# Side-chain chemistry at an antibody Fv interface with HPr

The site on the phosphocarrier protein HPr posed a mixed chemical problem: exposed hydrophobic side chains on its helices lay beside lysines, glutamates and open loop backbone. A binder had to cover the nonpolar surface without burying polar groups that lacked partners.

Target sequence: MASKTITMTNPTGLHTRPGGVFVAKAKEFESKVEVENEGKKVNGKSLLKLLSIGIKNGSEVTVHAEGPDADQAVEVLGELLATIRD

Starting Fv: VH: EVQLVQSGAEVKKPGASVKVSCKASGYNFEFFDIHWVRQAPGQGLEWIGGIFPLLGTAKYRQKFQGRVTMTADTSTSTVYMELSSLRSEDTAVYYCARPLDIDDGGYLTGVLAVWGQGTLVTVSS VL: DVQVTQSPSSLSASVGDRVTITCRSSQSVRDWEGTNKLSWYLHKPGKAPQLLIYEASNRASGVPDRFSGSGSGTDFTLTISSLQPEDFATYYCMQGRRPPLTFGQGTKVEIK

Co-folded model of the target and the binder:
Amino acid sequence: MASKTITMTNPTGLHTRPGGVFVAKAKEFESKVEVENEGKKVNGKSLLKLLSIGIKNGSEVTVHAEGPDADQAVEVLGELLATIRD
Amino acid sequence: EVQLVQSGAEVKKPGASVKVSCKASGYNFEFFDIHWVRQAPGQGLEWIGGIFPLLGTAKYRQKFQGRVTMTADTSTSTVYMELSSLRSEDTAVYYCARPLDIDDGGYLTGVLAVWGQGTLVTVSS
Amino acid sequence: DVQVTQSPSSLSASVGDRVTITCRSSQSVRDWEGTNKLSWYLHKPGKAPQLLIYEASNRASGVPDRFSGSGSGTDFTLTISSLQPEDFATYYCMQGRRPPLTFGQGTKVEIK
């Protein structure tokens, strides 16, 4: 199990389009990916579930991964969340 | 009712291009990939590529890279597949298809549950 | 790319026969959550392909229960327990785990 916590800096948070970008990238990894915000943890490869946890500007978001590429997954996906823009 | 309705048959000469449409209805168009699959006479089913309408991002099987373009028009819920530099080997029935699950969207994976009726493209000299 | 191979390429059978078709992938099609992204389709000339089985073993809506699927990882089987006249068709397996999506070469089931 690997994890990485980041601060969401996209002014509009993680809305439909940037959420889609994240999910598309997450699906490239073999590992199970979950995203946590305010104690809510959801499948990071599910766009609708990802949108449901209310990630906004300033949110402390944790990416969790478990599997053969888990370390790479949390590094890449964490960086993506930290830098993503509309 | 989830439906995919394709444009009609086309007859083309070698070197031309063809653009096949696939109009979707009955579901949230942007959130599901649309895949394209063809069957040439005497051959099996062959995946060509697909598009995720939300992002407009497409992936193509390598053999079609450079000759195929897929686009989506969300205002009409329609996906287009354009195949250029046609050859006689491109004679086939072309199908669009949608995955079963909304969660398959965004990476062109899953299972092809809903199919269009098919579009015959004939390339002859 | 994940290669998918079906066996046999064709078979002859009579109404009422039990038919078994196998599908082997070059890599596991099981995702990390344990779901086998392997599906089976029936295809007749002039018609769109029809989904029969998804996730290796789940019957699609409206598909008769004489169709069943089994297997995991790289090895999968479609079984038709009692072949009916409408079942003479070409059958395809497809892996949906990773693009490019890849079909087996097909198995033509012909009337004996």

All structures and binding effects described here were computed, not measured. Numbering is sequential along each chain, with antibody residues marked heavy or light. Each design was made from, and compared with, the best one so far, called the template.

## The light-chain contact with the HPr loops

The first design carried light W32K, and its predicted affinity worsened greatly. In CDR-L1, the tryptophan had rested against HPr S31, K32, E66, G67 and P68 and hydrogen-bonded to the E66 backbone. The mutant could not be placed reliably on the target. A flexible lysine probably could not replace the broad indole ring, and its charge may have been unwelcome beside HPr K32.

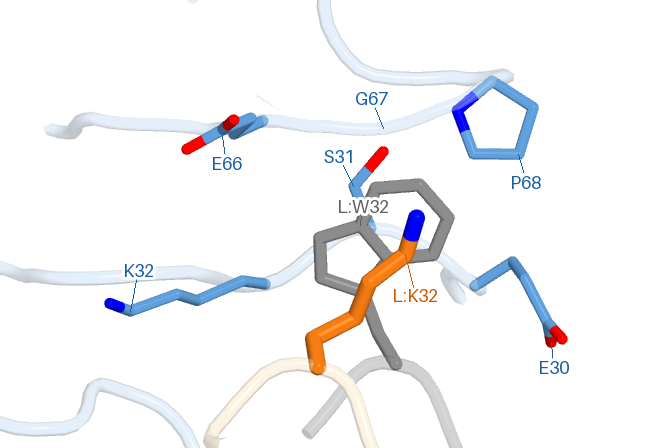
Light W32K near HPr E30–K32 and E66–P68, with the old side chain in gray, the new one in orange and target residues in blue. Throughout, dashed lines are the polar contacts of just the one model drawn; the text follows the consensus of the predictions, so the two can differ.

## The heavy-chain loops and the HPr helices

Heavy D103N with heavy G105A sharply weakened predicted binding. Both original CDR-H3 residues had formed backbone hydrogen bonds to HPr K27, and the aspartate had also bonded to HPr S46. No dependable complex emerged for the mutant. Removing the charge or restricting the glycine backbone could have disturbed the loop, but the two effects were not separated.

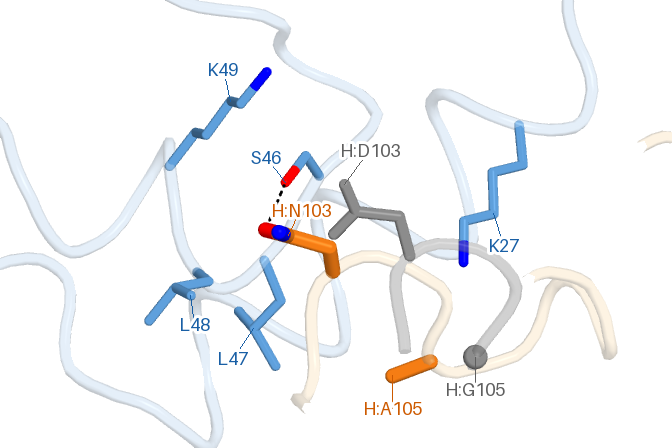
Heavy D103N and G105A near HPr K27 and S46–K49.

With heavy L54Y in place, the Fv was predicted to bind worse. The CDR-H2 leucine had contacted HPr T16, whereas the tyrosine lay against HPr V21. Heavy F52 reached HPr A24, but heavy I102 left HPr L48 and heavy D103 lost its backbone bond to HPr K27. Accommodating the larger ring apparently came at the expense of CDR-H3.

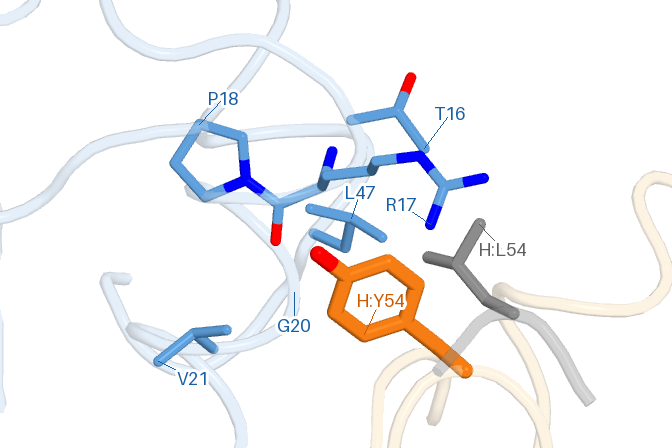
Heavy L54Y near HPr T16, R17, G20 and V21.

With heavy T109L, predicted binding rose, and this design became the template. Neither side chain touched the target consistently, so the effect was probably indirect, through the shape of CDR-H3. Heavy D104 gained hydrogen bonds to HPr S46 and the L47 backbone, while heavy D103 gave up its bonds to HPr K27 and S46, and heavy I102 lost contact with HPr L48.

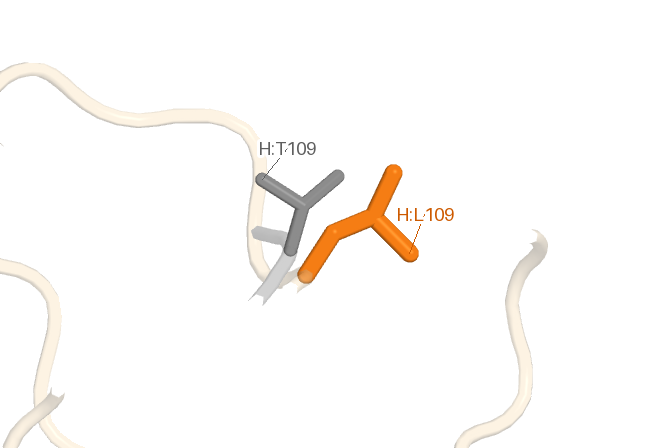
Heavy T109L, with no target residue near enough to draw.

## Contacts across both chains

Introducing heavy L54Y and Y107D with light W32T and R97H greatly lowered predicted binding. In the template, heavy L54 had engaged HPr T16 and R17, heavy Y107 had covered HPr K27 and E28, light W32 had lain on the target loops, and light R97 had formed a salt bridge with HPr E30. The mutant had no reliable binding mode. Earlier results made the mutations at heavy 54 and light 32 likely contributors, without clearing the others.

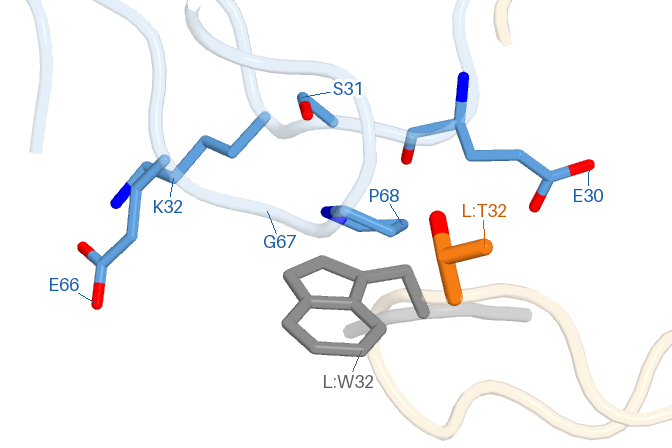
Light W32T laid onto the template's pose, near HPr E30–K32 and E66–P68.

## CDR-H2 and the middle of CDR-H3

In brief, the prediction for heavy L55Q was much worse. Leucine had sat against HPr V21; glutamine contacted HPr G20 and V21 and hydrogen-bonded to the V21 backbone. A salt bridge also appeared between heavy D33 and HPr K27, but heavy L54 lost its backbone bond to HPr R17, and heavy D104 lost its bonds to HPr K27 and S46. The new polar interactions apparently did not repay these losses or the cost of placing an amide on a nonpolar patch.

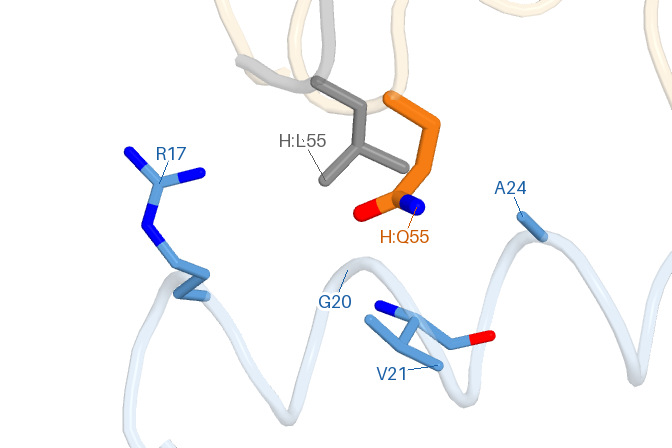
Heavy L55Q near HPr R17, G20, V21 and A24.

The next design combined heavy L54S and D104I, and its computed affinity dropped steeply. Serine only grazed HPr T16, G20 and L47. Isoleucine made no lasting contact, whereas the aspartate had hydrogen-bonded to HPr K27, S46 and the backbone of L47 and L48. The Fv shifted, and light W32 lost its bond to HPr E66. Either reduced packing or the missing polar interactions could have been responsible.

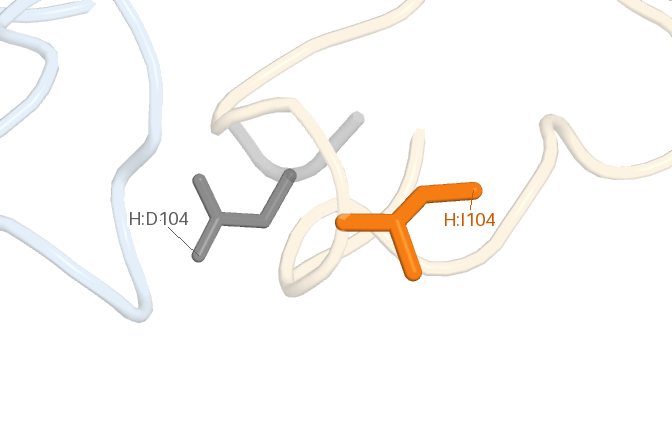
Heavy D104I, with the template laid onto the new pose and no target residue near enough to draw.

Heavy D104E with light E33I left predicted binding about as it was, and the template was retained. The longer glutamate merely brushed HPr K27, and light I33 made less contact with HPr K32 than its predecessor. However, heavy D103 recovered its bonds to HPr K27 and S46, and heavy I102 returned to HPr L48. The neighboring aspartates thus seemed able to stand in for each other.

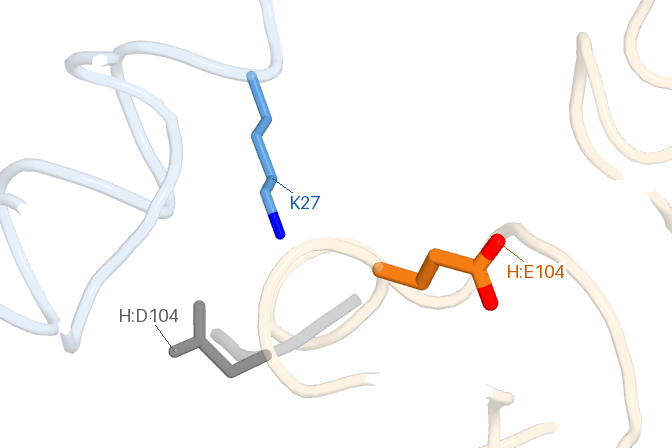
Heavy D104E near HPr K27, with the template laid onto the new pose.

Carrying heavy L55A and G105Y, the Fv was expected to bind far worse. Alanine lost the leucine's contact with HPr V21 and scarcely reached A24. In a shifted complex, the tyrosine lay against HPr K32, away from the target's V23, K27 and L47, which glycine had skimmed. Heavy L54 and D104 also lost hydrogen bonds. Shortening the leucine may have loosened CDR-H2, although this design did not isolate either mutation.

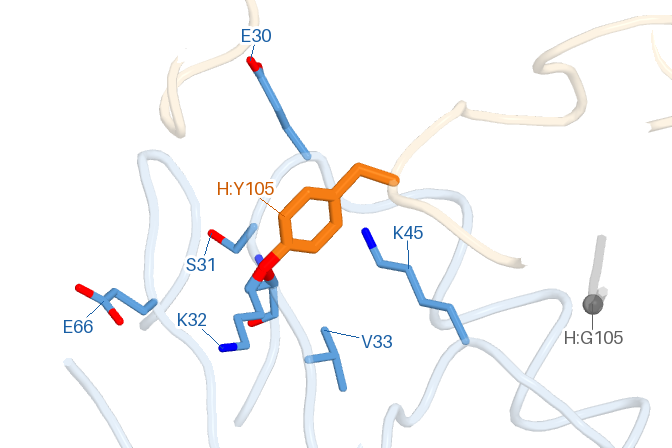
Heavy G105Y near HPr E30–V33, K45 and E66, with the template laid onto the new pose.

With heavy G105Y and G106Y in place, modelled binding rose, and both mutations were carried forward. The glycines had made only glancing contacts. Now heavy Y105 met HPr L48, and heavy Y106 lay across HPr N43, K45 and S46. Heavy F52 gained HPr G20 and A24, and light W32 bonded to the HPr E30 backbone, although heavy D104 released HPr K27 and S46.

Tyrosine can cover both a leucine and the aliphatic stem of a lysine while keeping its hydroxyl solvated, which plausibly suited this mixed surface. Heavy G105Y had also been in the preceding design, so its placement evidently depended on the accompanying mutation.

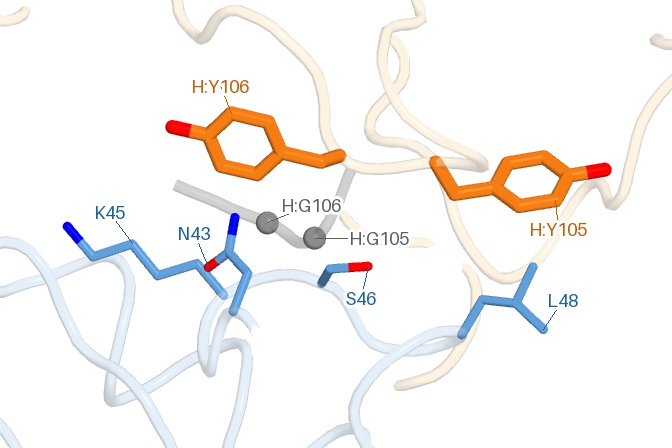
Heavy G105Y and G106Y near HPr N43, K45, S46 and L48, with the template laid onto the new pose.

## The contact surface and its surroundings

Introducing heavy I102D and G110D with light E33S and G96H raised predicted binding, giving a new template. None of these positions held a stable target contact before or after mutation. Elsewhere, heavy L109 settled against HPr K27 and heavy Y106 left HPr S46. Altered loop shape or added negative charge facing a lysine-rich site may have helped, but the contacts did not identify a cause.

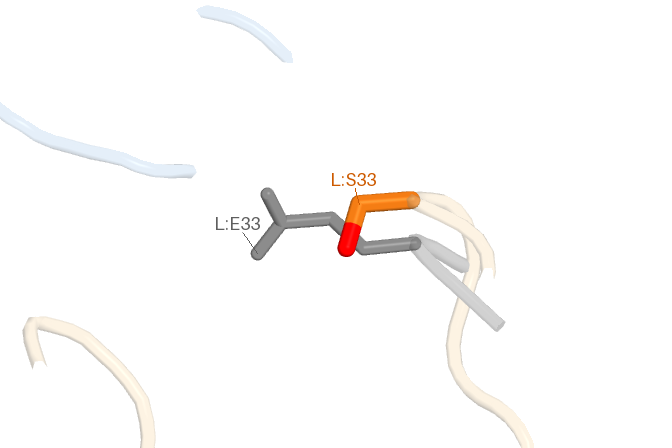
Light E33S, with no target residue near enough to draw.

Put briefly, heavy F31W and A113D with light R30L and R97L gave a far worse prediction. Tryptophan covered HPr L47, L48 and L51 as phenylalanine had, and heavy 113 and light 30 stayed without steady target contacts. The clearest change was the loss of the salt bridge from light R97 to HPr E30, which leucine cannot form. This was a plausible cause, though the larger ring or new aspartate could also have contributed.

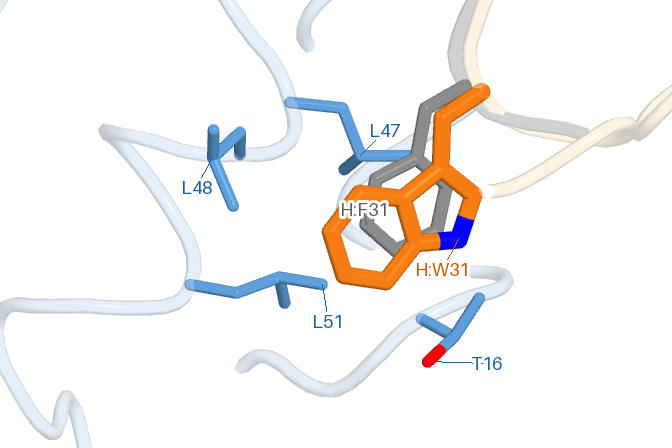
Heavy F31W near HPr T16, L47, L48 and L51.

Light R30L was then made alone; predicted affinity was roughly maintained, and the mutation was not kept. Neither residue engaged the target steadily, suggesting that the preceding decline required the other mutations. The salt bridge from light R98 to HPr E30 disappeared without evident cost.

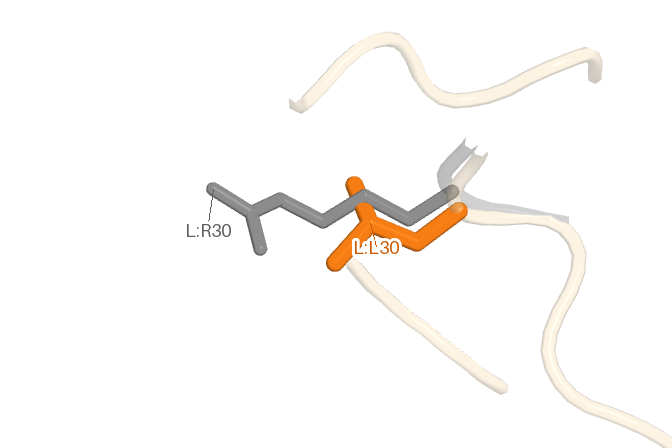
Light R30L, with no target residue within drawing range.

Together, heavy L55H and Y106R with light W32N and R97K severely weakened computed binding. Heavy L55 had contacted HPr V21, heavy Y106 had lain on HPr K32 and N43, light W32 had spanned the target loops, and light R97 had paired with HPr E30. No trustworthy pose was obtained. The result agreed with earlier losses at heavy 55 and light 32, but said little about the other two mutations.

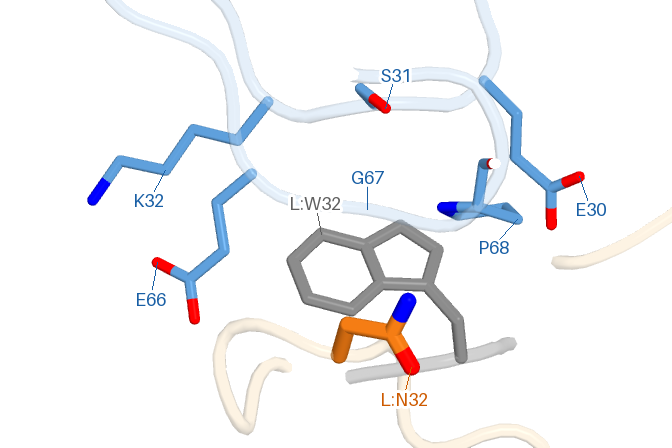
Light W32N near HPr E30–K32 and E66–P68.

## CDR-H2 beside HPr V21 and A24

With heavy T57L, the Fv was predicted to bind about equally well, and the template was unchanged. Threonine had made no persistent contact, and leucine only just reached HPr A24, probably burying too little surface to matter. Light R98 again lost its salt bridge with HPr E30.

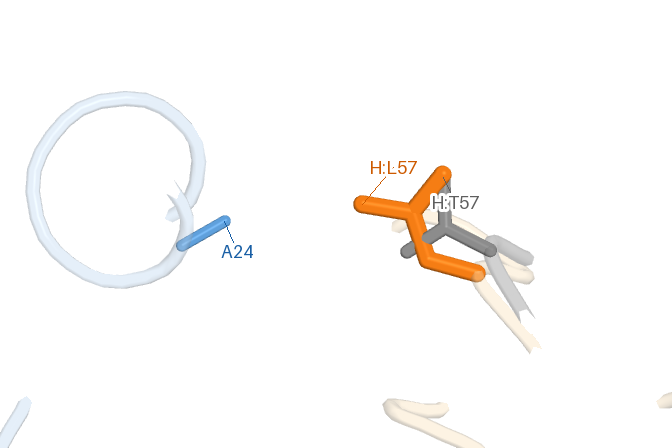
Heavy T57L near HPr A24.

With heavy L55D in place, predicted binding fell sharply. Aspartate gave up the contact with HPr V21 and only brushed A24. Heavy L54 gained HPr G20 and L47, but heavy F52 left HPr A24 and light R98 parted from HPr E30. A carboxylate is costly to strip of water and probably suited this nonpolar patch poorly. Like the glutamine result, this pointed to a need for hydrophobic packing at heavy 55.

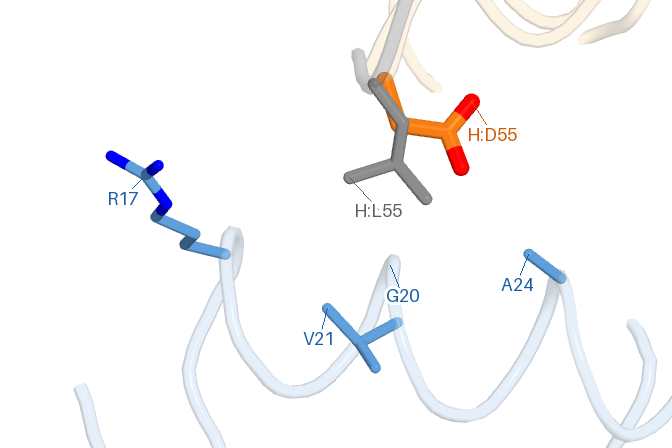
Heavy L55D near HPr R17, G20, V21 and A24.

## The whole interface

The best design carried heavy I102D, G105Y, G106Y, T109L and G110D with light E33S and G96H. It was predicted to bind far better than the starting Fv, and its interface was modelled with confidence.

Final Fv: VH: EVQLVQSGAEVKKPGASVKVSCKASGYNFEFFDIHWVRQAPGQGLEWIGGIFPLLGTAKYRQKFQGRVTMTADTSTSTVYMELSSLRSEDTAVYYCARPLDDDDYYYLLDVLAVWGQGTLVTVSS VL: DVQVTQSPSSLSASVGDRVTITCRSSQSVRDWSGTNKLSWYLHKPGKAPQLLIYEASNRASGVPDRFSGSGSGTDFTLTISSLQPEDFATYYCMQHRRPPLTFGQGTKVEIK

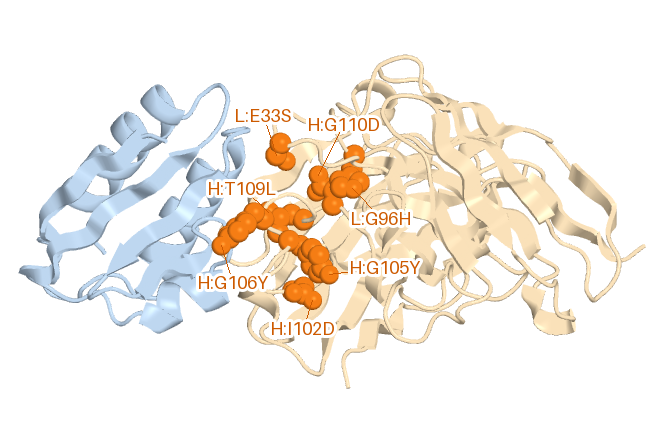
The final complex, with HPr in pale blue, the Fv in pale orange and side chains that differ from the start as orange spheres.

On the HPr helices, the predictions favored nonpolar coverage: heavy L55 on HPr V21, heavy L54 on HPr T16, heavy F52 on HPr G20 and A24, and heavy F31 on HPr L47, L48 and L51. On the target loops, they favored tryptophan at light 32, which combined broad packing with a hydrogen bond to the backbone. In CDR-H3, they favored leucine at heavy 109 and paired tyrosines at heavy 105 and 106, with heavy Y106 finally resting on HPr K32 and N43 and heavy D103 against HPr K49.

Complementary charges completed the modelled interface. Heavy D33 paired with HPr K27, and light R97 and R98 with HPr E30, although the light R98 bridge appeared dispensable. The changes most clearly disfavored, each tested alone, were lysine at light 32, glutamine or aspartate at heavy 55 and, less severely, tyrosine at heavy 54.